# Side-chain variation in a nanobody against a DUF2018 family protein

The target is a DUF2018 family protein from Campylobacterales.

Target sequence: MFDELFEGNPRDKAFEIIFGANPSVVNSELEMVFEQFCALKILASKAGISDESVAGLLHTAELDEAKNDFYIDLVSGILSKNE

Starting nanobody sequence, with each chain numbered sequentially: DVQLVESGGGLVQPGGSLRLSCAASGFTFGVPMMGWFRQAPGKEREFIGAITGFRGYPYYADSEQGRFTISRDNSKNTLYLQMNSLRPEDTAVYYCAKLTITKIIRRWTDGVKYWGQGTLVTVSS

Predicted complex (target, then binder):
Amino acid sequence: MFDELFEGNPRDKAFEIIFGANPSVVNSELEMVFEQFCALKILASKAGISDESVAGLLHTAELDEAKNDFYIDLVSGILSKNE
Amino acid sequence: DVQLVESGGGLVQPGGSLRLSCAASGFTFGVPMMGWFRQAPGKEREFIGAITGFRGYPYYADSEQGRFTISRDNSKNTLYLQMNSLRPEDTAVYYCAKLTITKIIRRWTDGVKYWGQGTLVTVSS
Repeated sequence: MFDELFEGNPRDKAFEIIFGANPSVVNSELEMVFEQFCALKILASKAGISDESVAGLLHTAELDEAKNDFYIDLVSGILSKNE
Repeated sequence: DVQLVESGGGLVQPGGSLRLSCAASGFTFGVPMMGWFRQAPGKEREFIGAITGFRGYPYYADSEQGRFTISRDNSKNTLYLQMNSLRPEDTAVYYCAKLTITKIIRRWTDGVKYWGQGTLVTVSS
């Protein structure tokens, strides 16, 4: 149901779902996030992407929008597997 | 500048299939939720479905179960709508949309930040 998924801000909804869902499903979803982060870090290092470049995105509107989209994606993954 | 360009529309007979494409530019395509909508003559724009950016989780309007499939190819910056078992009531202009979900929305159209120009699909014998 769309209105329940997006009621309130995406961050608060994501944490509510994380703490309320089946721990096994949440663990699986978080492991996928951890793997992606580590893989991206390795690739960024190989591409010469500096820590300063990453820091330059922090606190930007672009990053904030991406975080909201990611919270929705994360919740979608948890809910699809909690069925 | 954000641009969304739909293609693949045309005339198709009832029972036929059609694949729509939406070429996107001007933003990081793999991040935002994207959607398909349609507008039949004399009607409001109607939600068909949406798909999340990061991992591609789809949502469909209740009325479109089983006949339409949304997909995205983030390497090509392209959103797709596969339409099967087409009926005359599917005749409409089909719109690609970029959604922004930062607050409560009651209707999918309220979440649309950018619309494409549309592509016409006509289902007729």

Every structure and every effect on binding described here comes from computation rather than measurement.

## 1. V31T

The V31T mutation in CDR1 boosts predicted affinity for the target. Valine rests against target A66 and D69, whereas threonine, similar in size but polar, keeps only A66. Elsewhere, binder T28 gains a hydrogen bond to target E62, binder Y59 meets target M1, and binder K98 forms a salt bridge with target E65. The benefit may therefore be indirect, arising from how the nanobody settles on the target. This candidate becomes the incumbent.

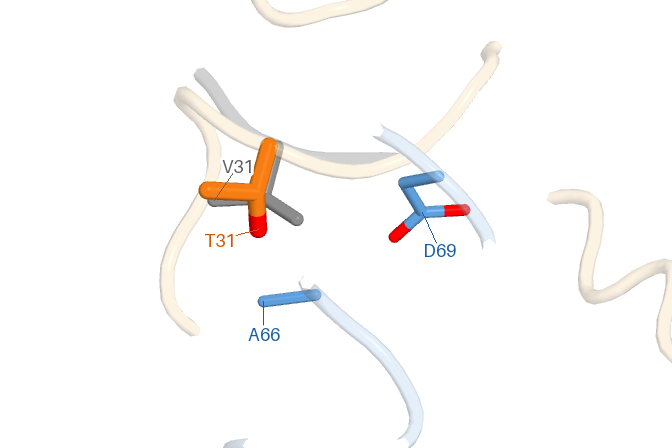
V31T is shown with the old side chain in gray, the new one in orange, and target A66 and D69 in blue. Only one of the repeated predictions is pictured each time, with dashes for its possible hydrogen bonds; the description keeps to bonds found in a majority of the models.

## 2. K98I

The K98I variant's modelled grip on the target is far looser than the incumbent's. This CDR3 lysine pairs with target E65, while isoleucine finds no lasting partner. The contacts of binder T28 with target E62 and binder Y59 with target M1 also disappear. Losing a positive charge beside an acidic helix probably accounts for much of the cost, and K98 is retained.

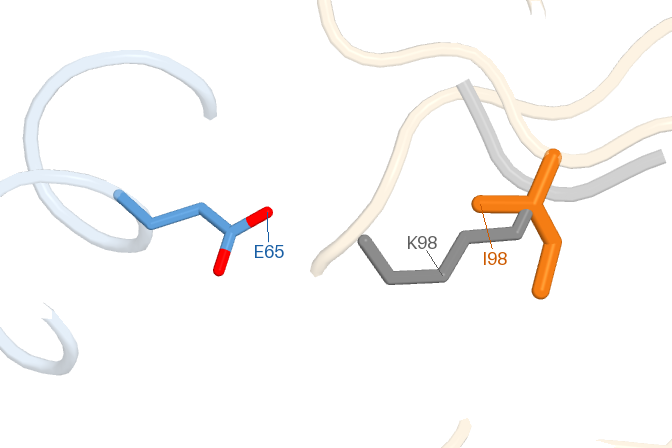
K98I is shown beside target E65.

## 3. Y59W

Predicted engagement of the target by the Y59W variant persists essentially unchanged. Like tyrosine, tryptophan at this CDR2 position lies against target L5 and S76 and hydrogen-bonds to S76. It exchanges target M1 for F2, which in turn loses its contact with binder I105. Both side chains combine an aromatic face with a hydrogen-bond donor, which may make them interchangeable here. The incumbent stands.

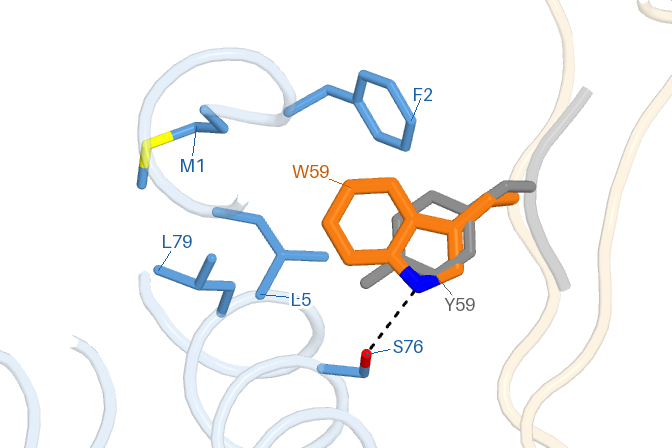
Y59W is shown with target M1, F2, L5, S76 and L79.

## 4. T100K

Following T100K in CDR3, the nanobody is expected to bind about as strongly as before. Threonine already touches target E65, and lysine adds a salt bridge to it, while binder I105 parts from target F2. Because binder K98 already pairs with that glutamate, a further positive charge may have little to offer. The mutation is not carried forward.

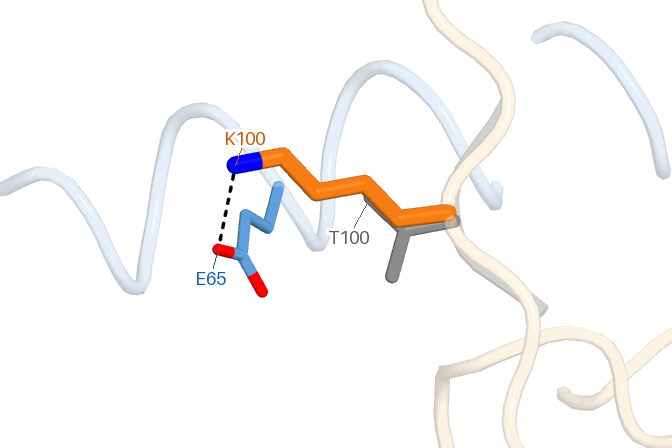
T100K is shown beside target E65.

## 5. Y57H

Y57H is predicted to render the nanobody less potent at binding than the incumbent. This CDR2 tyrosine lies along a target helix, covering D73, S76 and G77, of which histidine keeps only S76. A new backbone hydrogen bond from binder F54 to target D73 does not make up the difference. The larger, less polar ring seems to suit this surface better, and Y57 stays.

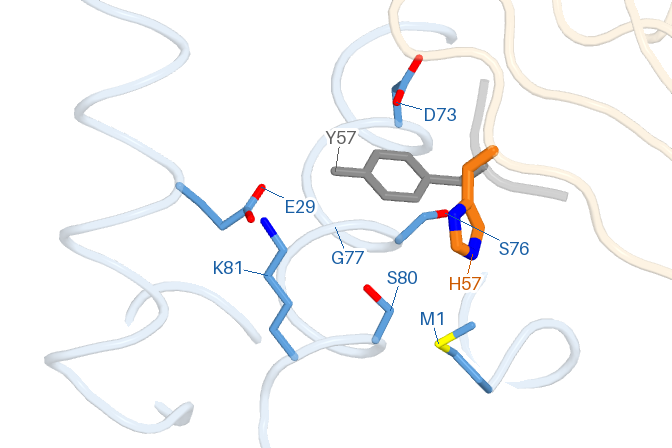
Y57H is shown with target residues including D73, S76, G77 and S80.

## 6. I104N

I104N is a probable wash for predicted binding. Isoleucine at this CDR3 position sits against E7 and G8 in the target's N-terminal loop, whereas asparagine only grazes target F6 and G8. Binder I105 also loses target F2. Since so little changes overall, the isoleucine's hydrophobic contact appears to contribute little. The incumbent is kept.

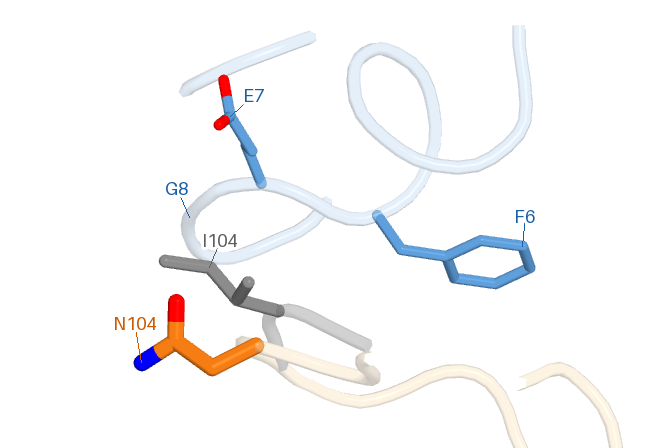
I104N is shown with target F6, E7 and G8.

## 7. I101W

The I101W mutation in CDR3 leaves computed affinity about where it was. Tryptophan preserves isoleucine's contacts with target F6 and I72 and extends to P10 and D69, while binder Y59 picks up target F2. However, binder I104 leaves target E7 and G8, and binder T28 loses its hydrogen bond to target E62. The added bulk seems to redistribute contact without net benefit, so I101 remains.

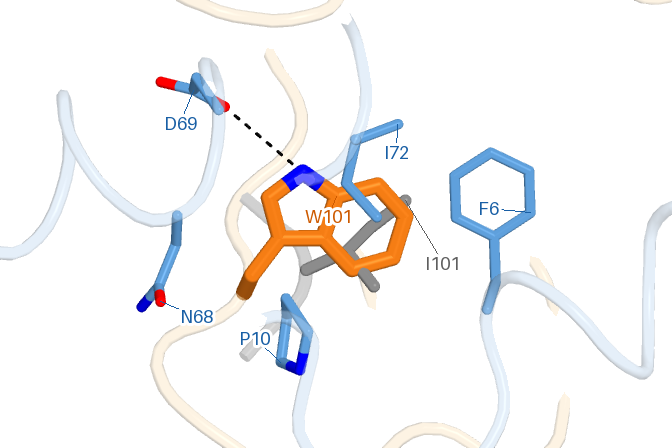
I101W is shown with target F6, P10, N68, D69 and I72.

## 8. Y57T

The Y57T variant's predicted grip on the target is looser than the incumbent's. Tyrosine spans target D73, S76 and G77, but the short threonine makes no persistent contact. Binder M33 and Y59 take up target F2 as binder I105 releases it, and the backbone of binder F54 bonds to target D73. Together with Y57H, this suggests that the helix favors a broad aromatic ring, for which a hydroxyl alone is no substitute. Y57 is retained.

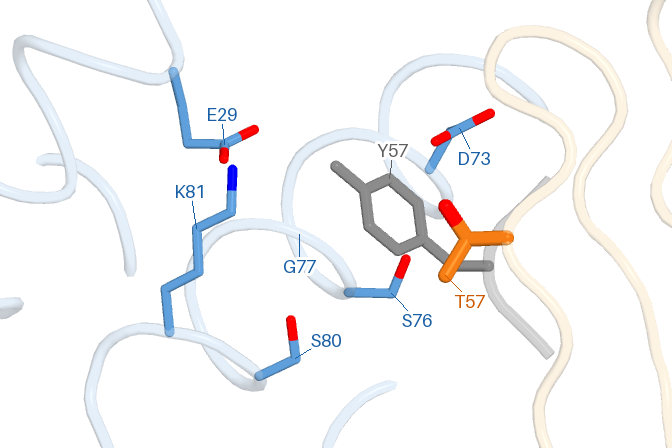
Y57T is shown with target residues including D73, S76, G77 and S80.

## 9. F54K

Modelled engagement of the target by the F54K variant wanes sharply. Phenylalanine in CDR2 nestles against target D69, F70 and D73. The lysine variant cannot be placed on the target reliably, so its contacts cannot be interpreted. Although the aspartates might seem to invite a positive charge, the result suggests that aromatic packing between them matters more. The incumbent stands.

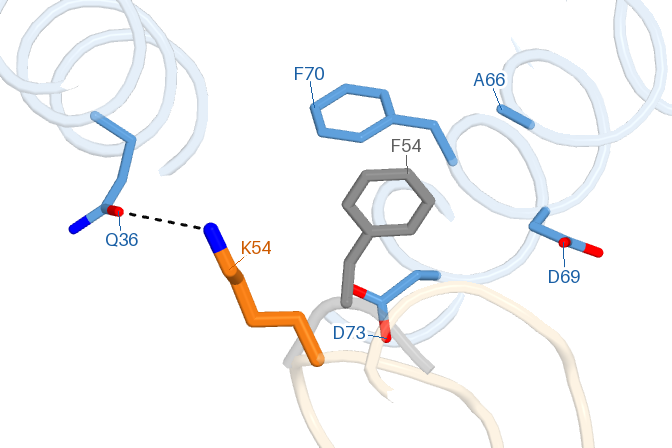
F54K is shown with target Q36, A66, D69, F70 and D73.

## 10. F54H

Following F54H, the nanobody is predicted to bind more weakly. Histidine touches the same target residues as phenylalanine, D69, F70 and D73, and the only loss is between binder I105 and target F2. That loss also occurs in neutral candidates, so the contacts do not explain the decline. A preference for a nonpolar ring would fit both this result and F54K. F54 is kept.

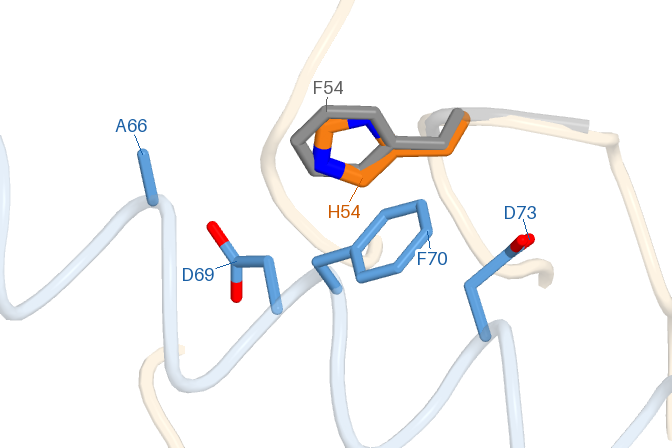
F54H is shown with target A66, D69, F70 and D73.

## 11. R55H

R55H in CDR2 is expected to render the nanobody more potent at binding than the incumbent. Arginine forms salt bridges with target E29 and D73. Histidine gives these up but keeps the packing and backbone hydrogen bond at D73, settles against target M32 and Q36, and hydrogen-bonds to Q36 and D73. New backbone hydrogen bonds also link binder F54 to target D73 and binder I101 to target N68.

A compact polar ring may fit this helical surface better than a long, flexible cation, even with acidic partners nearby. The incumbent is now V31T+R55H.

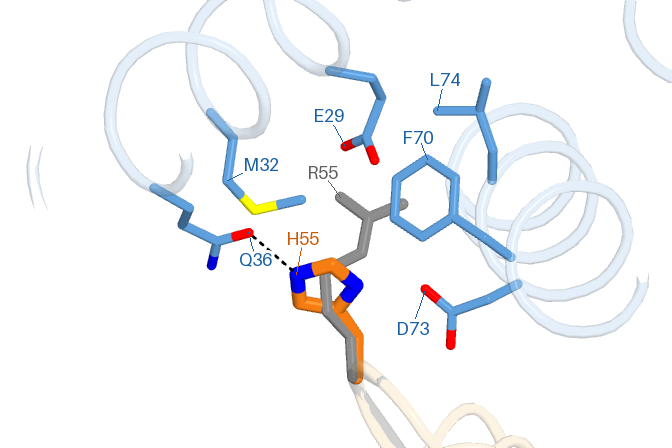
R55H is shown with target E29, M32, Q36, F70, D73 and L74.

## 12. Y59W

On the new incumbent, Y59W is a probable wash for modelled binding. Tryptophan retains tyrosine's contacts with target F2 and S76, including the hydrogen bond to S76, and adds target L5. Binder M33 also reaches target I72. As in candidate 3, either aromatic donor appears adequate, and the extra packing brings no clear advantage. Y59 remains.

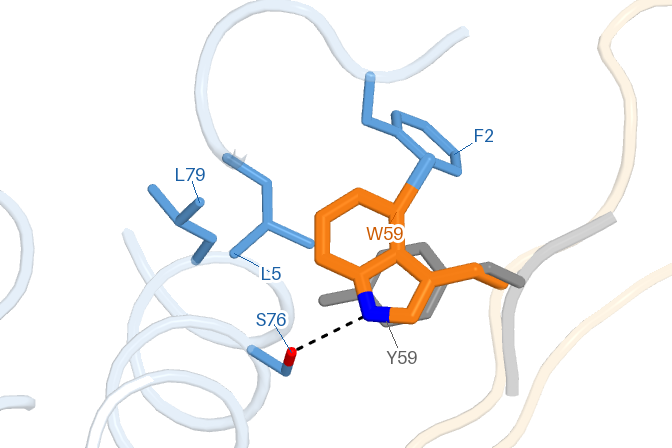
Y59W is shown with target F2, L5, S76 and L79.

## 13. Y57H

With H55 in place, the Y57H mutation severely compromises predicted affinity. This time histidine preserves tyrosine's contacts with target D73, S76 and G77. The change appears at binder H55, which stops packing against target M32 and Q36 and meets F70 instead. Tyrosine may thus both cover the helix and help position H55, which could explain why the penalty exceeds that of candidate 5. The incumbent is unchanged.

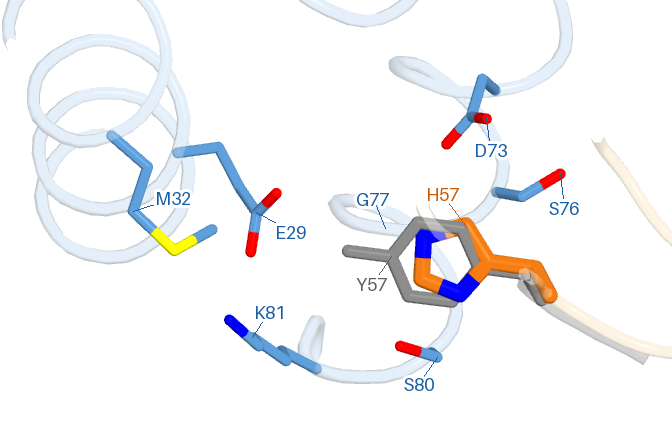
Y57H is shown with target residues including M32, D73, S76 and G77.

## 14. K98N

The K98N variant's computed grip on the target is far looser than before. Asparagine is too short and lacks the charge to reproduce lysine's salt bridge with target E65, and no trustworthy bound arrangement emerges. With both a hydrophobic and a neutral polar replacement faring badly, the position probably needs lysine's charge and reach. K98 stays.

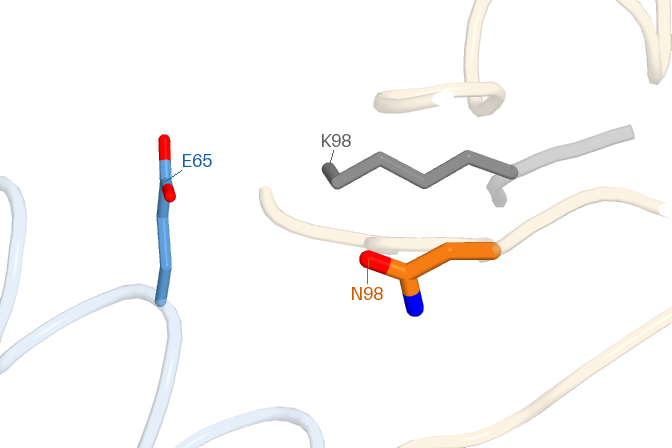
K98N is shown beside target E65.

## 15. H55G

Predicted engagement of the target by the H55G variant wanes. Glycine keeps the backbone hydrogen bond to target D73, and binder G53 adds another. Gone are histidine's packing against target M32, Q36 and D73 and its side-chain hydrogen bonds. This implies that the ring contributes in its own right, beyond simply displacing arginine. H55 is retained.

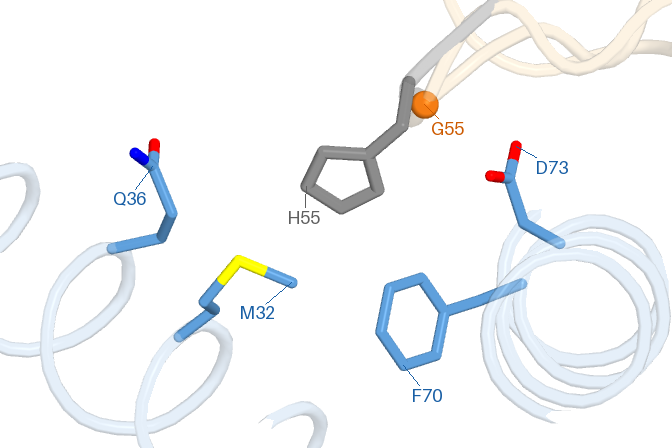
H55G is shown with target M32, Q36, F70 and D73.

## 16. I104K

I104K is a probable improvement in predicted binding. Lysine maintains isoleucine's contacts with target E7 and G8 and adds a salt bridge to E7, while binder Y59 gains target F6. Since uncharged asparagine makes little difference at this position, the new charge pair is the likeliest source of the gain. The mutation is carried forward.

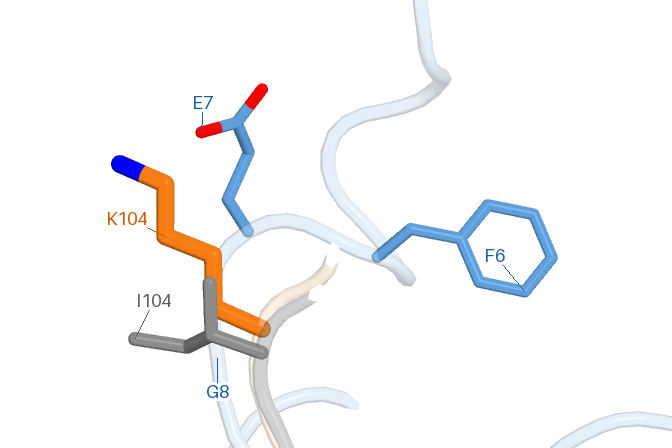
I104K is shown with target F6, E7 and G8.

## The resulting design

The best design is V31T+R55H+I104K. Its predicted binding is far better than that of the starting nanobody, although its interface is modelled with only moderate confidence.

Final sequence: DVQLVESGGGLVQPGGSLRLSCAASGFTFGTPMMGWFRQAPGKEREFIGAITGFHGYPYYADSEQGRFTISRDNSKNTLYLQMNSLRPEDTAVYYCAKLTITKKIRRWTDGVKYWGQGTLVTVSS

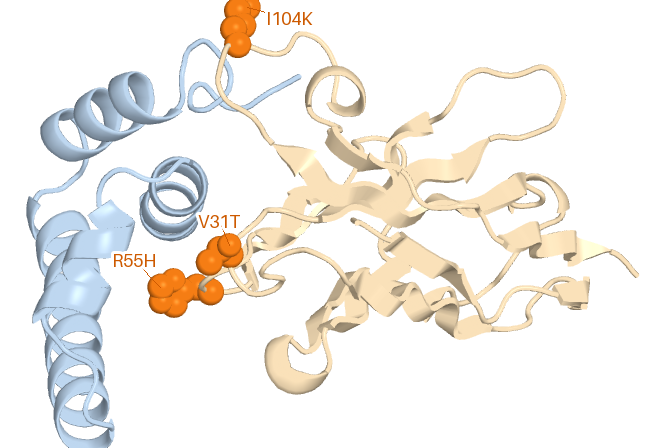
The final complex is shown with the target in pale blue, the binder in pale orange, and the side chains introduced by V31T+R55H+I104K as orange spheres.

## What the target wants from a binder

The predictions favor a set of CDR2 rings against the target helix that runs through D69, D73 and G77. Binder position 54 prefers nonpolar phenylalanine, position 55 a histidine that reaches target M32 and bonds to Q36 and D73, and position 57 a broad tyrosine. Position 59 accepts tyrosine or tryptophan, either of which hydrogen-bonds to target S76.

In CDR3, the predictions favor lysine at 98 for target E65 and at 104 for target E7. In CDR1, threonine is preferred to valine at 31, perhaps indirectly.

The changes to avoid are neutral replacements for binder K98, polar or charged replacements for F54, and smaller side chains in place of H55 or Y57. Extra bulk at 59 or 101 brings no predicted gain. Nor does this acidic surface reward positive charge everywhere: lysine adds nothing at binder position 100 and is strongly disfavored at 54, and arginine trails histidine at 55.